A binding site made mostly of loops, with greasy side chains lying among charged ones, asks a binder to cover nonpolar surface without stranding polar groups away from water. The DUF3347 domain-containing protein from Mucilaginibacter presented such a site, mixing proline, methionine and cysteine with lysine and glutamate. All structures and outcomes described here were computed, and none was measured in an experiment.

The target sequence, possibly a single domain of the protein, was: MQQLSLLFNFKPMKKVKYLIIALILMGTYHANAQNGTANAGLNQVLASYLDIKNALATDNSKLANQKATEFTAALKAVNAGKLDAKQKTTWLAYSEKLRFDGDHISESQKIDHQREHFTSLSKNMFTVVKALKANKQVIYQQYCPMKKASWLSETMAIKNPYYGKEMLECGQTKETLKANP

The starting design, a helical minibinder of 94 residues, was: NQNEREMRFYEQMVRKLEQRVDLVERYLGEISEEDLELLLRSLRVFLRFFRNLREENKRTGKFDEEKIKRQIRILEELVRRQKALIAKHRRENA

Co-folded model of the target and the binder:
Amino acid sequence: MQQLSLLFNFKPMKKVKYLIIALILMGTYHANAQNGTANAGLNQVLASYLDIKNALATDNSKLANQKATEFTAALKAVNAGKLDAKQKTTWLAYSEKLRFDGDHISESQKIDHQREHFTSLSKNMFTVVKALKANKQVIYQQYCPMKKASWLSETMAIKNPYYGKEMLECGQTKETLKANP
Amino acid sequence: NQNEREMRFYEQMVRKLEQRVDLVERYLGEISEEDLELLLRSLRVFLRFFRNLREENKRTGKFDEEKIKRQIRILEELVRRQKALIAKHRRENA
């Protein structure tokens, strides 16, 4: 038991239960439904967004930069032709906003600048994920009152991407987006 | 009341920080200097937040002033304790 931060972050069980549920849901949907229900490109955009979030939560600006490059590539790869008319309208309205913030994160090594853009990226990602039902797994919208900013997470555990290790647990779940098979 | 819920959230965060300082004191020899310094930085960030909240609260009246003051005093003591623990850790592991 060498890292006290691991002890402090080890809350009874919620992580274990939700990790098991998430793995089961992701495995089932990944194997059977990844291309059949949600646009595979939208799912990749969400996955790339979550990689940026996790990099910022660990104070890793270099990784956040690299993951933002992957994110902007995922945006370009979305095939709008596979979206219905309502989904396409939403996507077209938001794709440039997502690209703008993604580009700024991918062009910076300064974590404060990356986090500034991550605020609006997270707002726009929530709108897109909710409206397009892009999440094959359960997604949590989380919010930190001290930062007055939100983000999306694949787990209920609070890993604040704006403060990182200094205030890692600053947050609370505001809304849960159910999985969409 | 949303303001009371928000203050209780802040108070809960301070209690978690206090518990971490207590654990640091109990397990001081098993904790890296990096993690000790990280906790001190976390305490200082939260102290700065509450001091700013107190100043803003003078204009807004959003929160109970006495609750804010209490959290500031708790955090000031936790900073003092954590600094002493870091100093002790350096002496014992020099």

The binder met the target mainly through its first two helices. Each mutant was made from, and compared with, the working design, meaning the best design found up to that point.

## R20Y

R20Y, in the binder's first helix, was predicted to be damaging. Arg20 had formed a salt bridge with target Glu169, which a neutral tyrosine could not reproduce. The mutant could not be placed reliably on the target, however, so the cause remained uncertain.

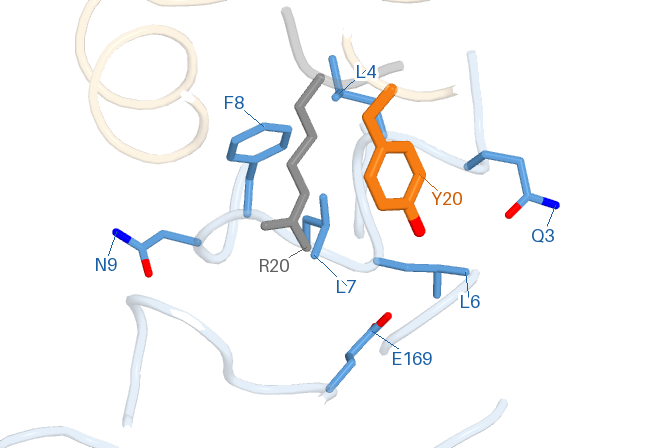
R20Y, with the old side chain in gray, the new one in orange, and target residues, including Phe8, Asn9 and Glu169, in blue. Throughout, dashed lines are the polar contacts of just the one model drawn; the text goes by what most predictions agree on, which may be fewer bonds.

## R20K

R20K was predicted to be advantageous and entered the working design. Lys20 kept the positive charge but only grazed target Glu169, while binder Val45 gained a contact with target Tyr163. The salt bridge therefore seemed dispensable, and the benefit may have come from packing elsewhere.

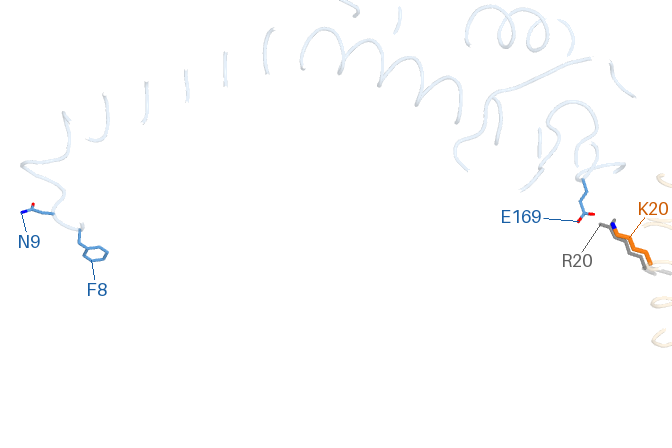
R20K, shown with target Phe8, Asn9 and Glu169.

## R41Q

In the second helix, R41Q was predicted to be damaging. Arg41 had made a salt bridge with target Glu166, and Gln41 still lay against that residue and hydrogen-bonded to it. A neutral amide was apparently a poor substitute for a complementary charge.

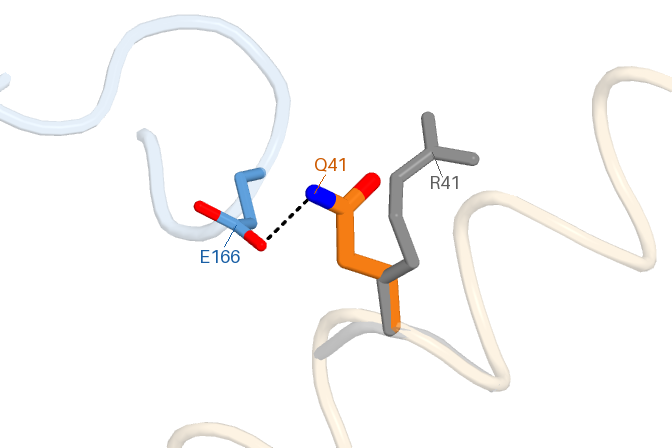
R41Q beside target Glu166, with the old binder overlaid on the new pose.

## R41P

The prediction for R41P was also damaging. No dependable binding geometry emerged. Proline removed the charge that had paired with target Glu166 and, lacking a backbone amide hydrogen, may also have disturbed the helix.

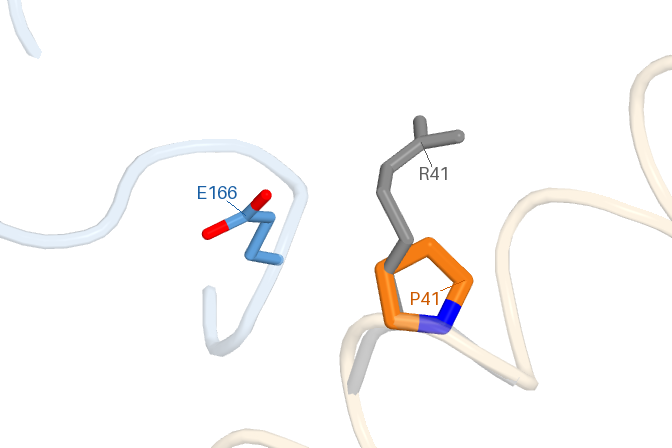
R41P near target Glu166, with the mutant overlaid on the earlier pose.

## F46M

F46M, further along the second helix, was predicted to be strongly advantageous and was carried forward. Like Phe46, Met46 rested against target Met146 and Met167, and binder Met13 now reached Met167 as well. A flexible, unbranched side chain probably fitted against the two methionines better than a rigid ring.

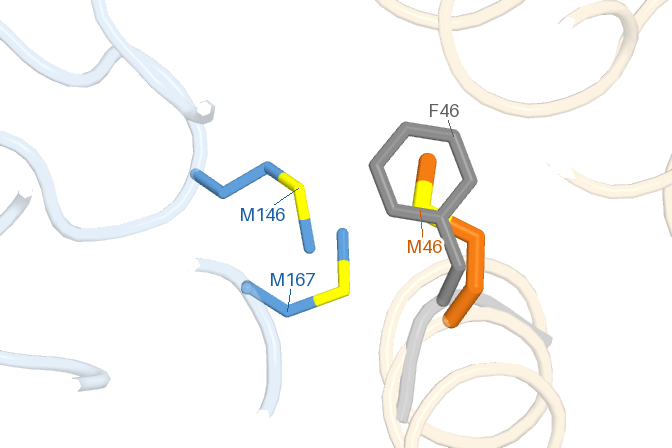
F46M with target Met146 and Met167.

## R70E

The charge reversal R70E was predicted to be tolerated, with essentially no change, and was not kept. Neither side chain at this third-helix position made a lasting contact with the target, which plausibly explained the indifference.

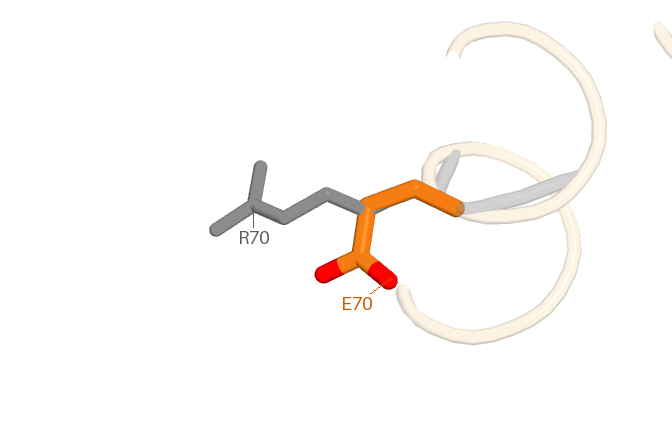
R70E, with the old binder overlaid on the new pose and no target residue near enough to draw.

## M46V

M46V was predicted to be severely damaging. Val46 still touched target Met146 and Met167, but binder Met13 and Val45 both lost contact with Met167. Nonpolar character alone seemed insufficient, as the short, branched valine may have failed to support the surrounding packing.

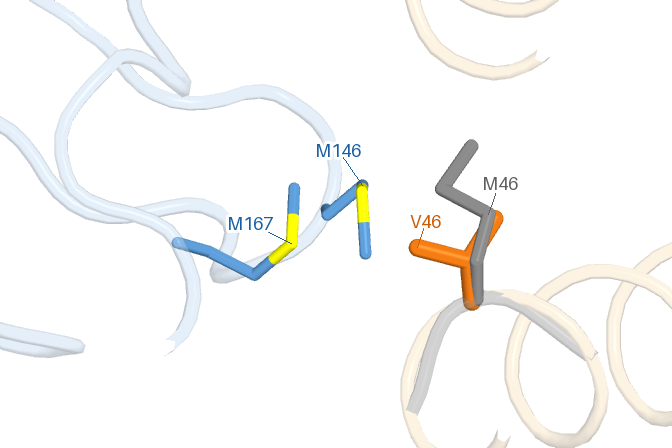
M46V with target Met146 and Met167, the old binder overlaid on the new pose.

## F49I

One helical turn further on, F49I was predicted to be highly damaging. Ile49 contacted target Met146 as Phe49 had, and binder Met13 even gained a contact with target Glu169. These contacts did not explain the loss, although a broad aromatic face may cover methionine better than isoleucine can.

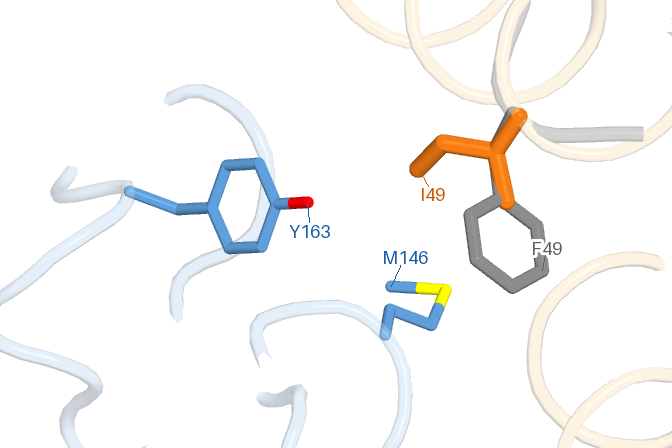
F49I with target Met146 and Tyr163.

## S42F

For S42F, in the second helix, the predicted effect was severely damaging. Ser42 had hydrogen-bonded to the backbone of target Glu166, whereas the mutant found no convincing position on the target. Phenylalanine lacks the hydroxyl and was probably too bulky for so close an approach.

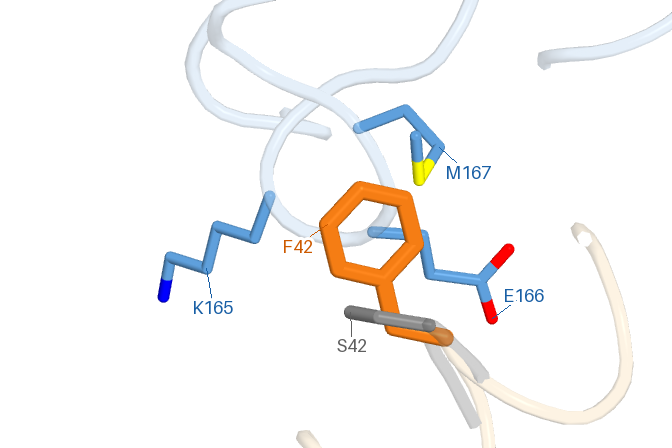
S42F overlaid on the earlier pose, with target Lys165, Glu166 and Met167.

## M46E

M46E was predicted to be strongly damaging. The complex could not be modelled with confidence. Glutamate approaches methionine in length, but burying its carboxylate against target Met146 and Met167 would presumably have cost hydration with little in return.

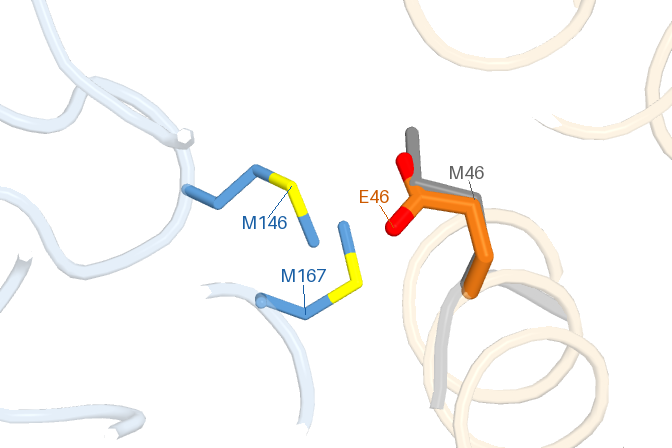
M46E overlaid on the earlier pose, with target Met146 and Met167.

## R44I

The replacement R44I was predicted to be tolerated but brought no clear gain, so Arg44 stayed. Although the position lay in the second helix among interface residues, neither arginine nor isoleucine engaged the target consistently.

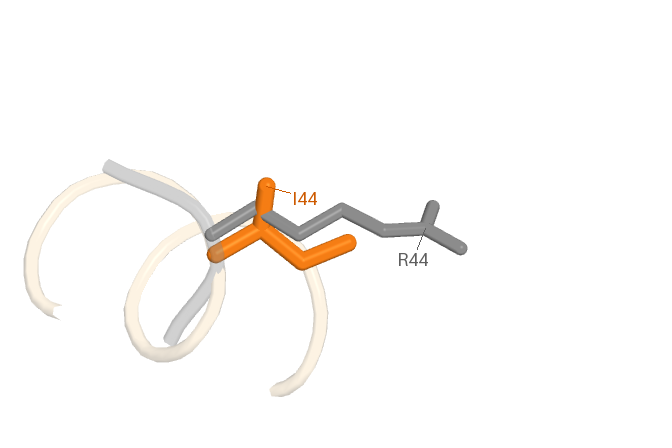
R44I, with no target residue close enough to appear.

## S42T

S42T was predicted to be damaging. Thr42 preserved the hydrogen bond to the backbone of target Glu166 and also pressed against Glu166 and Met167, but the binder shifted on the target. Even one extra methyl group appeared to crowd this position.

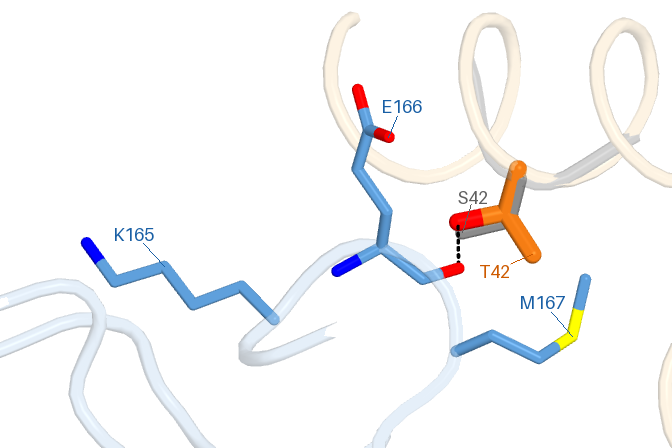
S42T with target Lys165, Glu166 and Met167, the old binder overlaid on the new pose.

## M46S

A heavily damaging effect was predicted for M46S. Ser46 scarcely reached target Met146 and Met167, and binder Met13 and Val45 again lost Met167. As with valine, shortening the side chain seemed to loosen the neighbouring nonpolar contacts.

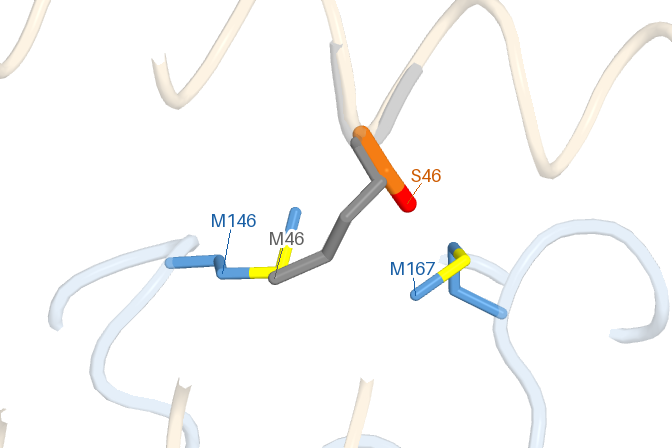
M46S with target Met146 and Met167, the old binder overlaid on the new pose.

## S42R

S42R was predicted to be very damaging. Arg42 lay against target Glu166, but its backbone hydrogen bond went to target Lys165 instead, and the binder moved. Together with phenylalanine and threonine, this suggested little room for anything larger than serine.

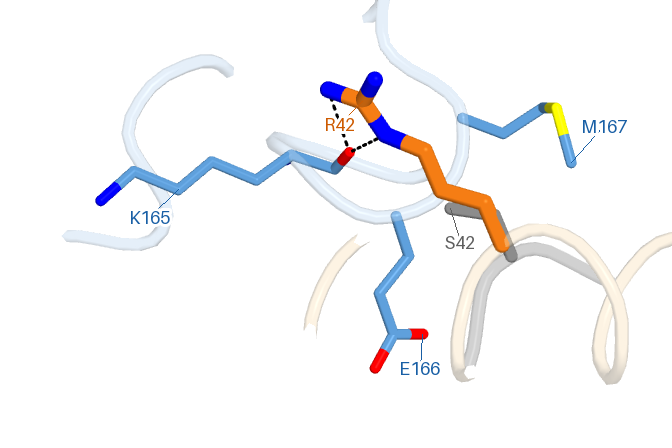
S42R with target Lys165, Glu166 and Met167.

## F9E

In the first helix, F9E was predicted to be severely damaging. Phe9 had covered target Pro145, Cys170 and Gly171. Glu9 exchanged that packing for a hydrogen bond to target Gln172, and binder Met13 lost contact with target Met167. The polar bond apparently could not compensate for the missing ring.

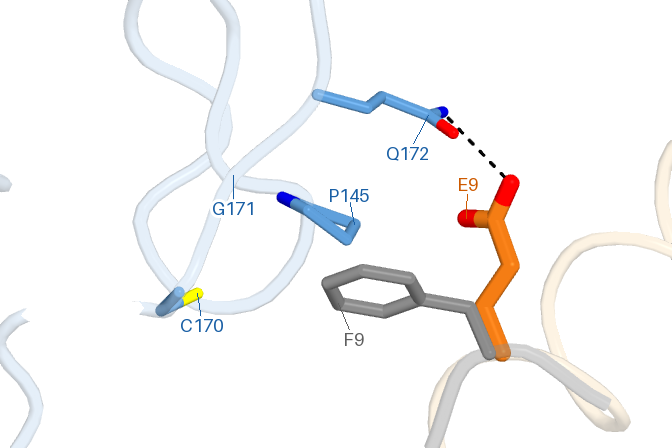
F9E with target Pro145, Cys170, Gly171 and Gln172.

## E6D

E6D, also in the first helix, was predicted to be advantageous and joined the working design. By this stage Glu6 only brushed target Pro145, and Asp6 did likewise, while binder Met13 lost its contact with target Met167. The contacts offered no explanation for the gain, but they implied that this methionine pairing was not essential.

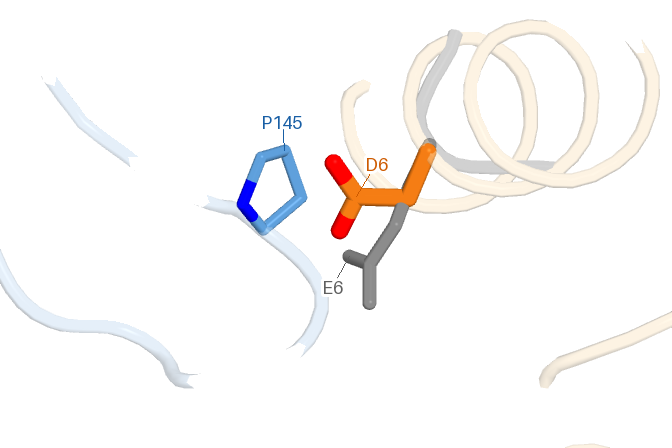
E6D near target Pro145, with the old binder overlaid on the new pose.

## F9Q

F9Q was predicted to be strongly damaging. Gln9 retained contact with target Pro145 and hydrogen-bonded to target Gln172, and binder Met13 gained a contact with target Met146. Like glutamate, however, glutamine gave up target Cys170 and Gly171, suggesting that this stretch was better served by a flat, nonpolar ring.

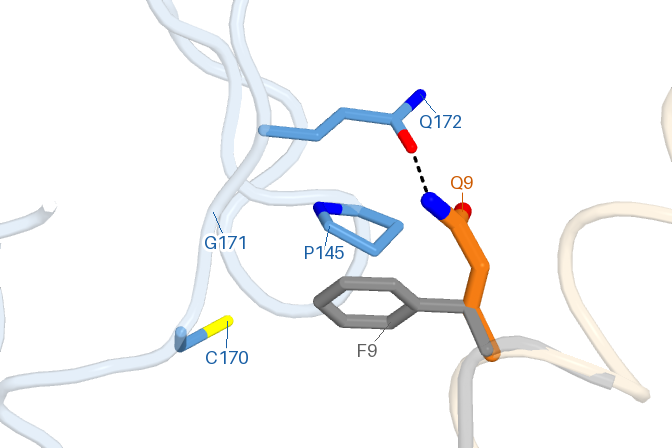
F9Q with target Pro145, Cys170, Gly171 and Gln172.

## The resulting design and the preferences of the site

The best design combined R20K, F46M and E6D. It was predicted to be far better than the starting design, and its interface was modelled with confidence.

Its sequence was: NQNERDMRFYEQMVRKLEQKVDLVERYLGEISEEDLELLLRSLRVMLRFFRNLREENKRTGKFDEEKIKRQIRILEELVRRQKALIAKHRRENA

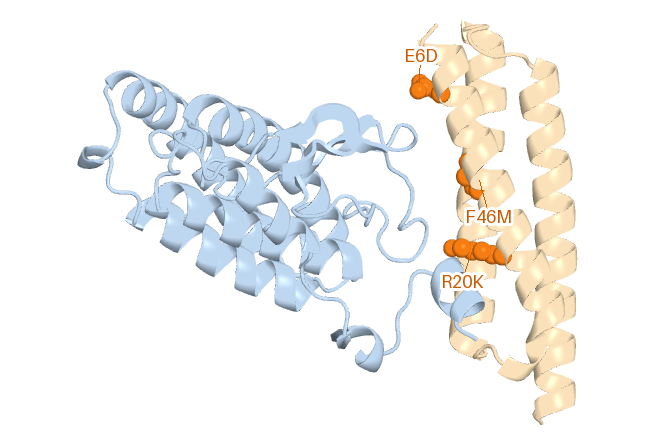
The whole final complex, with the target in pale blue, the binder in pale orange and the side chains that differ from the start as orange spheres.

The predictions favored a nonpolar core with particular shapes at three binder positions: an aromatic ring at 9 over target Pro145, Cys170 and Gly171, and a long, flexible methionine at 46 with a phenylalanine at 49, both against target Met146. Beside this core, they favored a small hydrogen-bonding serine at binder position 42 for the backbone of target Glu166, and a positive arginine at 41 for its carboxylate. Binder Tyr10, Met13, Leu38 and Val45 supplied further packing but were never varied. At the binder's periphery, lysine was preferred at 20 and aspartate at 6, for less evident reasons, while the replacements tried at 44 and 70 made little difference.

The changes to avoid in the binder, according to the predictions, were polar residues at 9, short or charged residues at 46, isoleucine in place of the ring at 49, added bulk at 42 and loss of the positive charge at 41.